A binder for this site on a bacterial mannose-6-phosphate isomerase of the cupin superfamily faced two kinds of chemistry at once. One part of the site was a helix rich in leucine and phenylalanine, while the other was a patch of strands and loops where charged groups and exposed backbone lay among hydrocarbon side chains. The starting design, a 76-residue minibinder of three helices, reached across both. All structures and binding outcomes described here were computed, not measured.

Target sequence: MKTTKTLFLLFTVIAIGFSACAQEDKRPLMGNSYGIINIEEYVTLLPKSHNGIIKDIRLLDREHAGVRIFRLYDEVPMHYHAKSDAYLYILNGKAEFYVADKGPVVAGRGDLLFWGKGTAHGNGKILEGPLDVLVFDAIARDPSDVIWVDPATQKKFLGN

Starting binder sequence: SPIDQAKLRAGAKRVVASYKQEQKFYGTDEDPETLENIAMILRKEIDKVIAELAGNDPKEVLDALRNLSEELLDEQ

This is the structural model for those sequences.
Amino acid sequence: MKTTKTLFLLFTVIAIGFSACAQEDKRPLMGNSYGIINIEEYVTLLPKSHNGIIKDIRLLDREHAGVRIFRLYDEVPMHYHAKSDAYLYILNGKAEFYVADKGPVVAGRGDLLFWGKGTAHGNGKILEGPLDVLVFDAIARDPSDVIWVDPATQKKFLGN
Amino acid sequence: SPIDQAKLRAGAKRVVASYKQEQKFYGTDEDPETLENIAMILRKEIDKVIAELAGNDPKEVLDALRNLSEELLDEQ
């Protein structure tokens, strides 16, 4: 019932475009060529509990780059992106990371991780929560640009 | 000309499967960030269905796809 109502809303958004949606836009600087952002203010929007694996907030999308923050709530299987490089600065927490053939590597606040397009990566256990990450993507991340490395993992996430 | 119901139903099943999978990843919240992420992913699947039914008006296909996808989701 609630899930079906959400699907109806998604079709409506797709039919009339994102900018015509009645949703509040929390992103401060979409389209602006300059600005100052307090990242910690936006970290307060990341919920303590969540029924998904990720809560991902896009802060800035430009022609050549995007800026987002996210909180992870669970492990993320190995995947890669065809279009975007990523640079991840860990704001809070500590977790296992897998990058290419390396892992688990423990990374925490102050660490920068990065990978180019085509480089497989994933997350293991969250060792100290919350795990909050500031991300710069080049180009801005398309949520549909996710390619799972293991077909069994893809089947698990897509269901049967 | 009428919409091919077999293609439409197959497309609706893929849309529902994608929707359920992305809700596992992004959650079921109706905040703008969650909806935007899921909508961008669903748009690609919906575009494939519209292309498979290129002989029909895209708006009619979209409406029919929505109705059938909602029906299939309610049956689950």
């Amino acid at each position: 019932m609630k899930t079906t109502k959400t699907l109806f809303l998604l079709f409506t958004v797709i039919a009339i475009g994102f900018s015509a949606c009645a949703q509040e836009d929390k992103r401060p600087l979409m389209g602006n060529s300059y600005g100052i952002i307090n990242i910690e203010e936006y970290v307060t929007l990341l919920p303590k509990s969540h029924n998904g694996i990720i809560k991902d907030i896009r802060l800035l999308d430009r022609e050549h780059a995007g800026v987002r923050i996210f909180r992870l709530y669970d492990e993320v299987p190995m995947h890669y992106h065809a279009k975007s490089d990523a640079y991840l600065y860990i704001l809070n927490g500590k977790a296992e990371f897998y990058v290419a053939d390396k892992g688990p590597v423990v990374a925490g606040r102050g660490d920068l991780l990065f990978w180019g397009k085509g480089t497989a990566h994933g997350n293991g256990k969250i060792l100290e929560g919350p795990l909050d990450v500031l991300v710069f993507d080049a180009i801005a991340r398309d949520p549909s640009d996710v390619i799972w490395v293991d077909p069994a993992t893809q089947k698990k996430f897509l269901g049967n | 000309s009428p919409i091919d119901q077999a293609k439409l139903r197959a497309g609706a099943k893929r849309v529902v499967a994608s929707y359920k999978q992305e809700q596992k990843f992004y959650g079921t919240d109706e905040d703008p960030e969650t909806l935007e992420n899921i909508a961008m992913i669903l748009r690609k699947e919906i575009d494939k269905v519209i292309a498979e039914l290129a002989g029909n008006d895209p708006k009619e296909v979209l409406d029919a796809l929505r109705n059938l996808s909602e029906e299939l989701l309610d049956e689950q």

Each variant carried one replacement and was compared with the baseline, the best design up to that point.

With glutamate in place of Tyr26, predicted affinity fell sharply. This tyrosine, in the binder's first helix, had rested against target Ile54 and hydrogen-bonded through its backbone to target His50. The variant could not be placed reliably on the target, so its contacts were unknown, but a carboxylate was probably a poor substitute for a ring beside hydrocarbon.

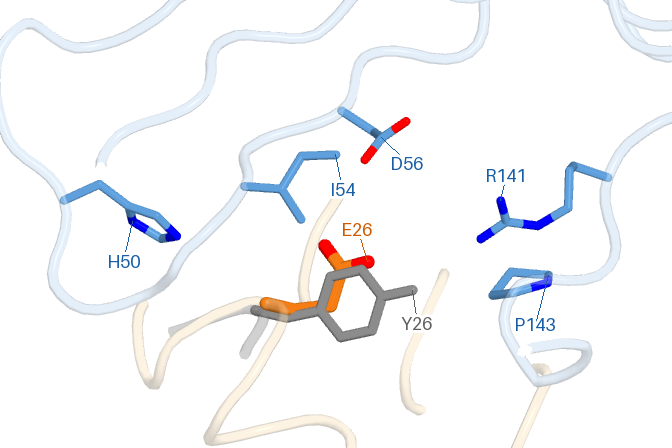
Glutamate (orange) in place of binder Tyr26 (gray), with target residues including His50, Ile54 and Asp56 in blue. The close-ups each come from a single predicted structure, whose polar contacts are dashed; the text goes by what most predictions agree on, which may be fewer bonds.

Glutamine in place of Tyr19, also in the first helix, came out far behind in the prediction. Tyrosine had lain against target Thr3, Thr6, Leu7 and Leu10, hydrogen-bonding to the backbone of Thr3 and Leu7. No trustworthy complex emerged for glutamine, which could form hydrogen bonds but presumably lacked the broad face needed to cover this stretch of helix.

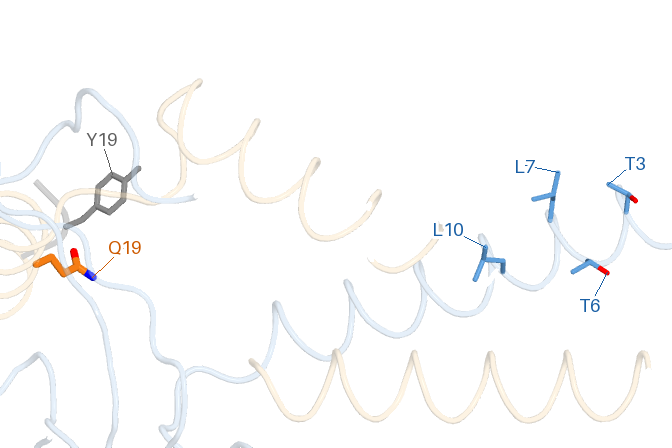
Glutamine in place of binder Tyr19, with target Thr3, Thr6, Leu7 and Leu10.

Threonine in place of Leu42 was predicted to weaken binding greatly. From the binder's second helix, leucine had reached target Leu10. The variant's position on the target was uncertain, though a shorter, more polar side chain could plausibly have disturbed either that contact or the binder's own core.

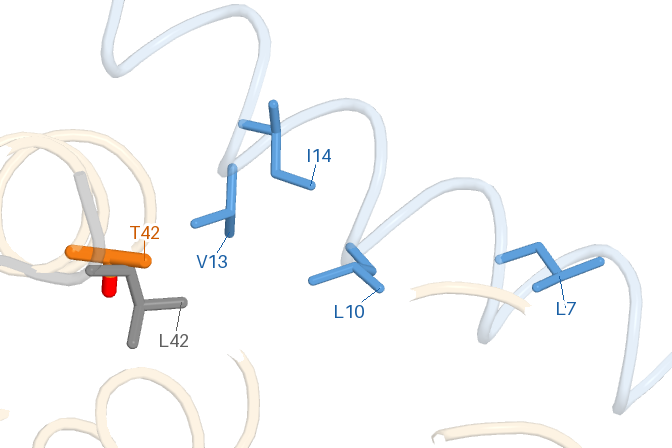
Threonine in place of binder Leu42, with target Leu7, Leu10, Val13 and Ile14.

The variant with phenylalanine in place of Lys24 was predicted to bind more weakly. This first-helix lysine had only grazed target Asn51, Gly52, Ile53 and Lys156, and the new complex could not be modelled with confidence. Such marginal contacts did not explain the loss.

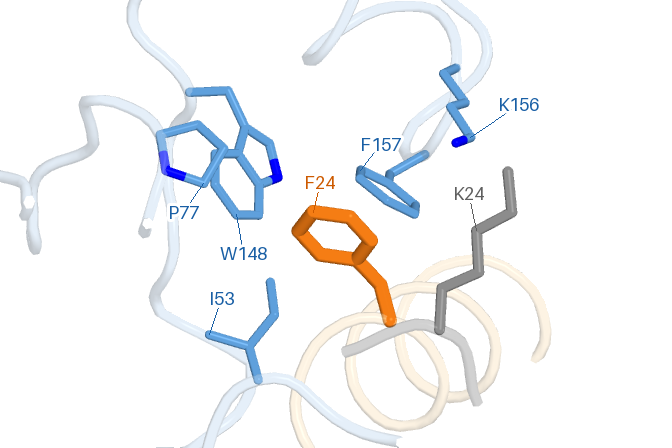
Phenylalanine in place of binder Lys24, with target Ile53, Trp148, Lys156 and Phe157.

Phenylalanine in place of Tyr19 came out ahead in the prediction and entered the baseline. The ring still covered target Thr3, Thr6, Leu7 and Leu10, although the hydrogen bonds disappeared with the hydroxyl. Together with the glutamine result, this suggested that the ring was what mattered. A buried hydroxyl must shed its water, and its new bonds do not always repay that cost.

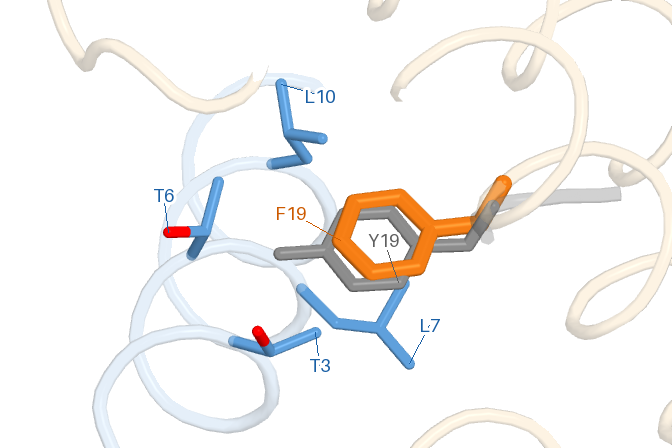
Phenylalanine in place of binder Tyr19, with target Thr3, Thr6, Leu7 and Leu10.

With arginine in place of Lys44, in the second helix, predicted affinity fell. Lysine had touched target Ser144 and formed a salt bridge with Asp142, despite the like charge of target Lys83 nearby. Arginine hydrogen-bonded to Ser144 but lost the bridge, and binder Thr34 lost its hydrogen bond to target Lys55. The placement of the charge apparently mattered as well as its sign.

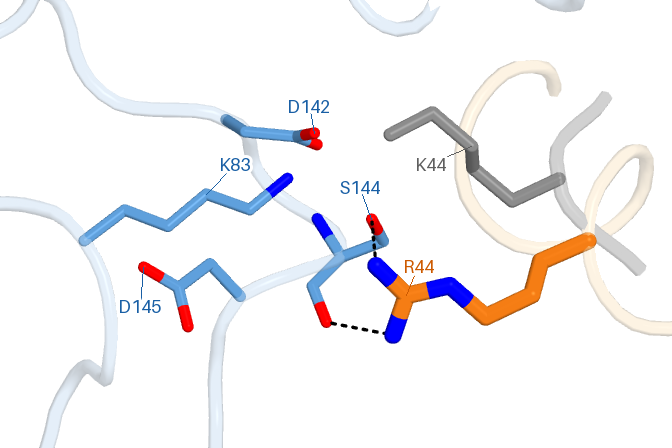
Arginine in place of binder Lys44, with target Lys83, Asp142 and Ser144.

Aspartate in place of Glu33 was predicted to strengthen binding and was carried forward. Both acids touched target Ile57 from the start of the second helix. Farther along, binder Glu36 gained a salt bridge to target Arg27 relative to the baseline, and binder Asn37 a hydrogen bond to the backbone of target Asp56. The shorter side chain may have let the helix settle more favorably.

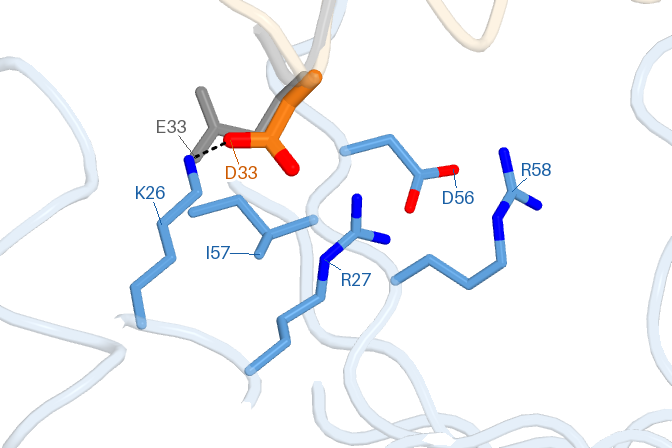
Aspartate in place of binder Glu33, with target Arg27, Asp56 and Ile57.

Valine in place of Leu73, in the third helix, left predicted affinity about the same and was not retained. Valine kept leucine's contacts with target Thr4 and Leu7 but no longer reached Thr3. Some packing was lost elsewhere, perhaps offset by a new salt bridge from binder Glu30 to target Lys5.

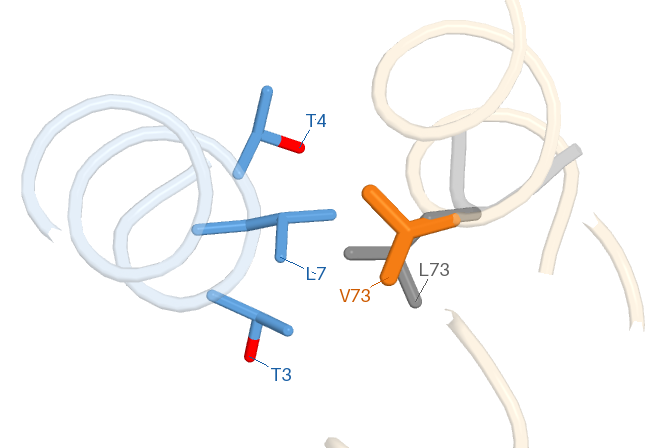
Valine in place of binder Leu73, with target Thr3, Thr4 and Leu7.

Glutamate in place of Asp74 came out level in the prediction, and the baseline stood. Either acid at this third-helix position touched and hydrogen-bonded to target Thr4, so the extra methylene seemed to add nothing.

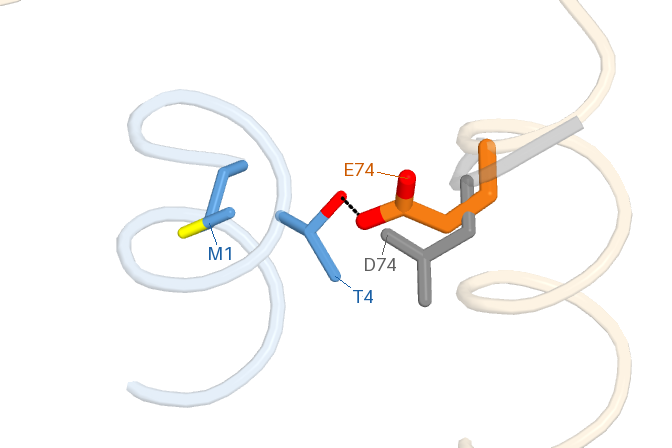
Glutamate in place of binder Asp74, with target Met1 and Thr4.

Lysine in place of Arg66 made little difference to predicted binding and was set aside. Both side chains lay against target Phe8 and Phe11 from the third helix, probably using the hydrocarbon stems they have in common.

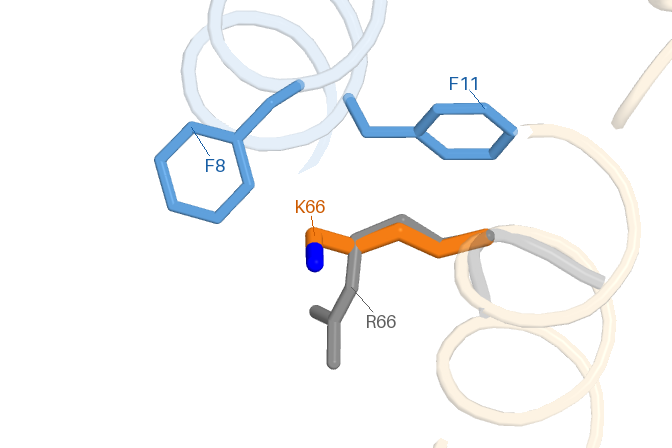
Lysine in place of binder Arg66, with target Phe8 and Phe11.

The variant with glutamine in place of Arg66 was predicted to bind about as tightly as the baseline, so arginine stayed. Glutamine touched target Phe11 but not Phe8, suggesting that neither the Phe8 contact nor a positive charge was essential here.

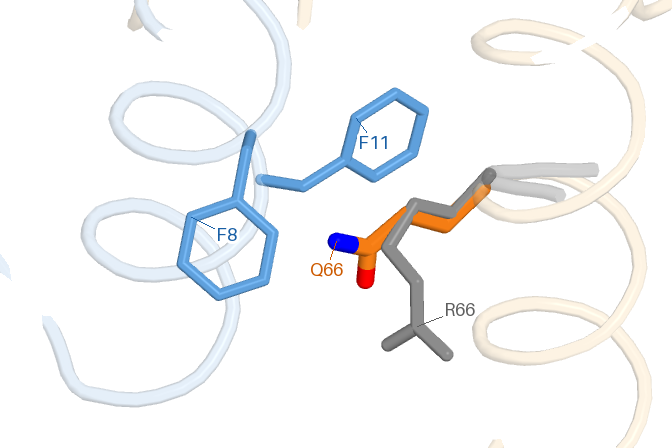
Glutamine in place of binder Arg66, with target Phe8 and Phe11.

With valine in place of Leu65, predicted affinity held steady, and the baseline was kept. Valine still reached target Phe11 from the third helix, which may explain why the smaller side chain sufficed.

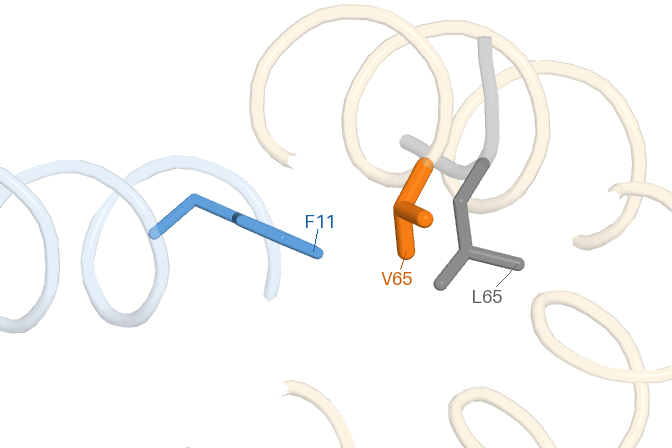
Valine in place of binder Leu65, with target Phe11.

With phenylalanine in place of Leu62, predicted affinity rose, and this variant became the baseline. Leucine had met target Phe11 and Ala15 from the third helix; the ring kept both and extended to target Ile14. Burying more of this nonpolar surface was the likely source of the gain.

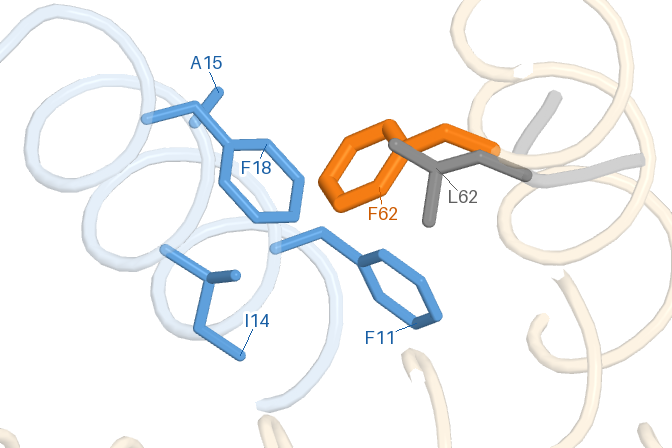
Phenylalanine in place of binder Leu62, with target Phe11, Ile14, Ala15 and Phe18.

Serine in place of Tyr26 was predicted to weaken binding severely. The backbone hydrogen bond to target His50 survived, but the contact with target Ile54 vanished, as did a salt bridge from binder Asp29 to target Lys55 and the bond from binder Asn37 to target Asp56. As with glutamate, the result pointed to a need for a large ring.

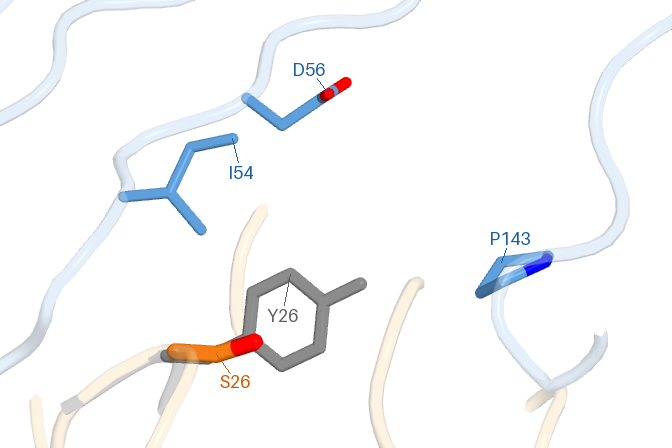
Serine in place of binder Tyr26, with target Ile54, Asp56 and Pro143.

Aspartate in place of Glu30, in the loop after the first helix, came out behind in the prediction. Both acids hydrogen-bonded to target Thr6 and touched Leu9, so the local contacts offered no explanation. The shortening may have shifted its surroundings, since binder Asp29 lost its bridge to target Lys55 and binder Lys44 approached the like-charged target Lys83.

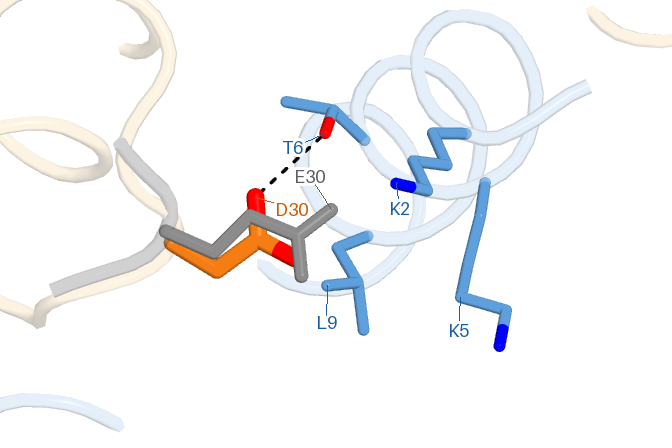
Aspartate in place of binder Glu30, with target Lys5, Thr6 and Leu9.

Arginine in place of Glu70 left predicted binding essentially unchanged and was not adopted. Each lay against target Thr4 and Phe8 from the third helix. Tolerance of a charge reversal implied that neither charge had a particular advantage there.

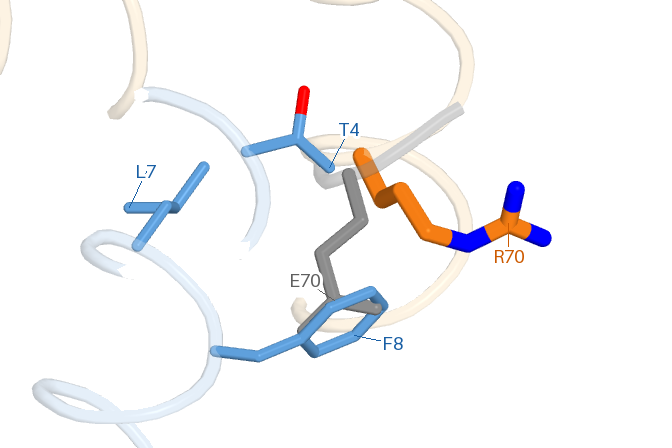
Arginine in place of binder Glu70, with target Thr4, Leu7 and Phe8.

The variant with histidine in place of Tyr26 was predicted to bind more weakly. It kept the backbone bond to target His50 but lost the contact with Ile54, and other contacts shifted, including a new salt bridge from binder Asp33 to target Arg58. The penalty was milder than with serine or glutamate, perhaps because of that bridge or because a small ring partly filled tyrosine's space.

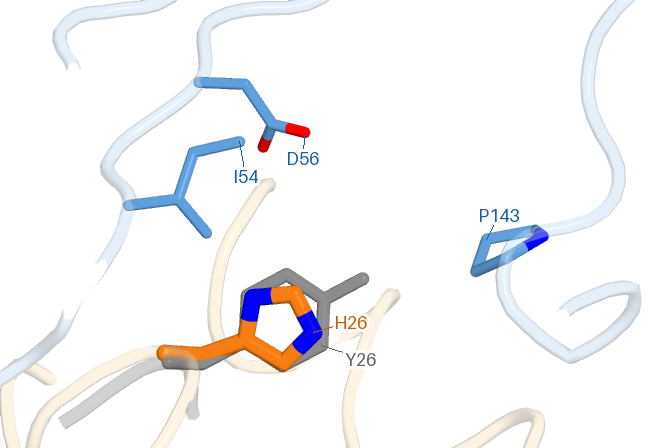
Histidine in place of binder Tyr26, with target Ile54, Asp56 and Pro143.

Glutamine in place of Thr28 came out about even in the prediction, so threonine remained. Both loop residues touched target Asn51 and hydrogen-bonded to it through backbone and side chain. New packing elsewhere may have balanced the loss of polar links to target Lys55.

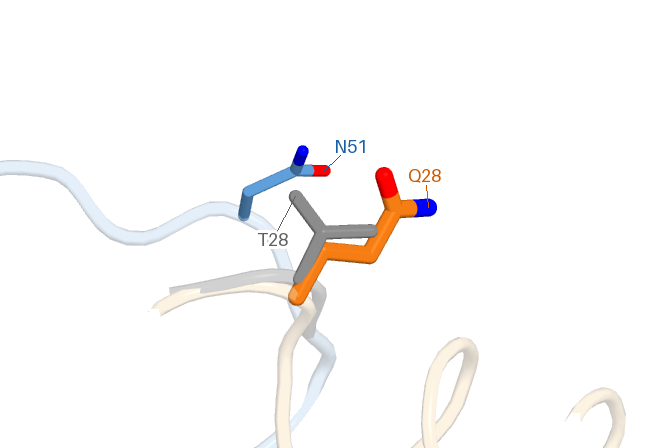
Glutamine in place of binder Thr28, with target Asn51.

Valine in place of Glu70 was predicted to strengthen binding and was kept. It preserved the contact with target Phe8 and traded Thr4 for Leu7, although binder Asp74 lost its hydrogen bond to target Thr4. A compact hydrocarbon apparently suited this greasy surface better than either long, charged side chain.

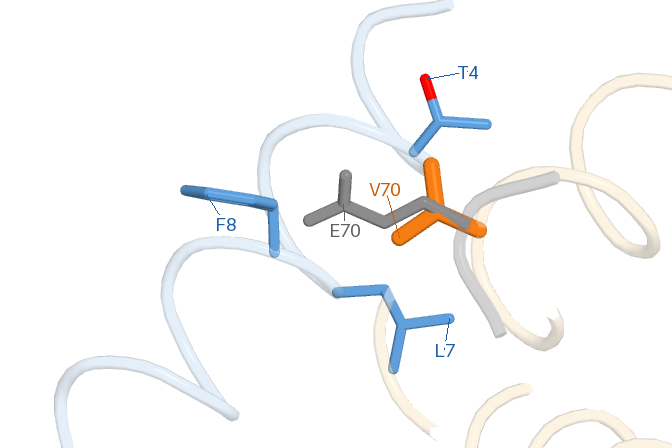
Valine in place of binder Glu70, with target Thr4, Leu7 and Phe8.

The best design combined Phe19, Asp33, Phe62 and Val70. It came out far ahead of the starting design in the prediction, with a confidently modelled interface.

Final binder sequence: SPIDQAKLRAGAKRVVASFKQEQKFYGTDEDPDTLENIAMILRKEIDKVIAELAGNDPKEVFDALRNLSVELLDEQ

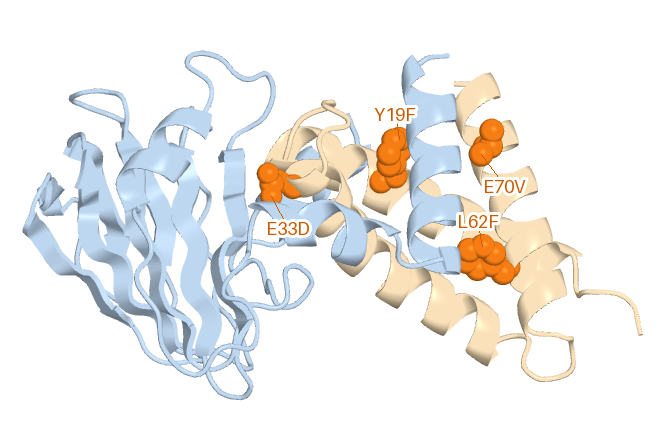
The final complex, with the target pale blue, the binder pale orange and the replaced side chains Phe19, Asp33, Phe62 and Val70 as orange spheres.

Along the target helix, the predictions favored nonpolar cover: phenylalanine at binder positions 19 and 62, leucine at 42 and valine at 70. Polar replacements at 19 and 42 were costly, whereas positions 65, 66, 73 and 74 tolerated the alternatives tried.

Across the target's strands and loops, the predictions favored binder Tyr26 against target Ile54, binder Lys44 paired with target Asp142, and the shorter acid at binder position 33. They argued against smaller or charged side chains at 26, phenylalanine at 24, and assuming that like charges are interchangeable, since both arginine at 44 and aspartate at 30 lowered predicted affinity.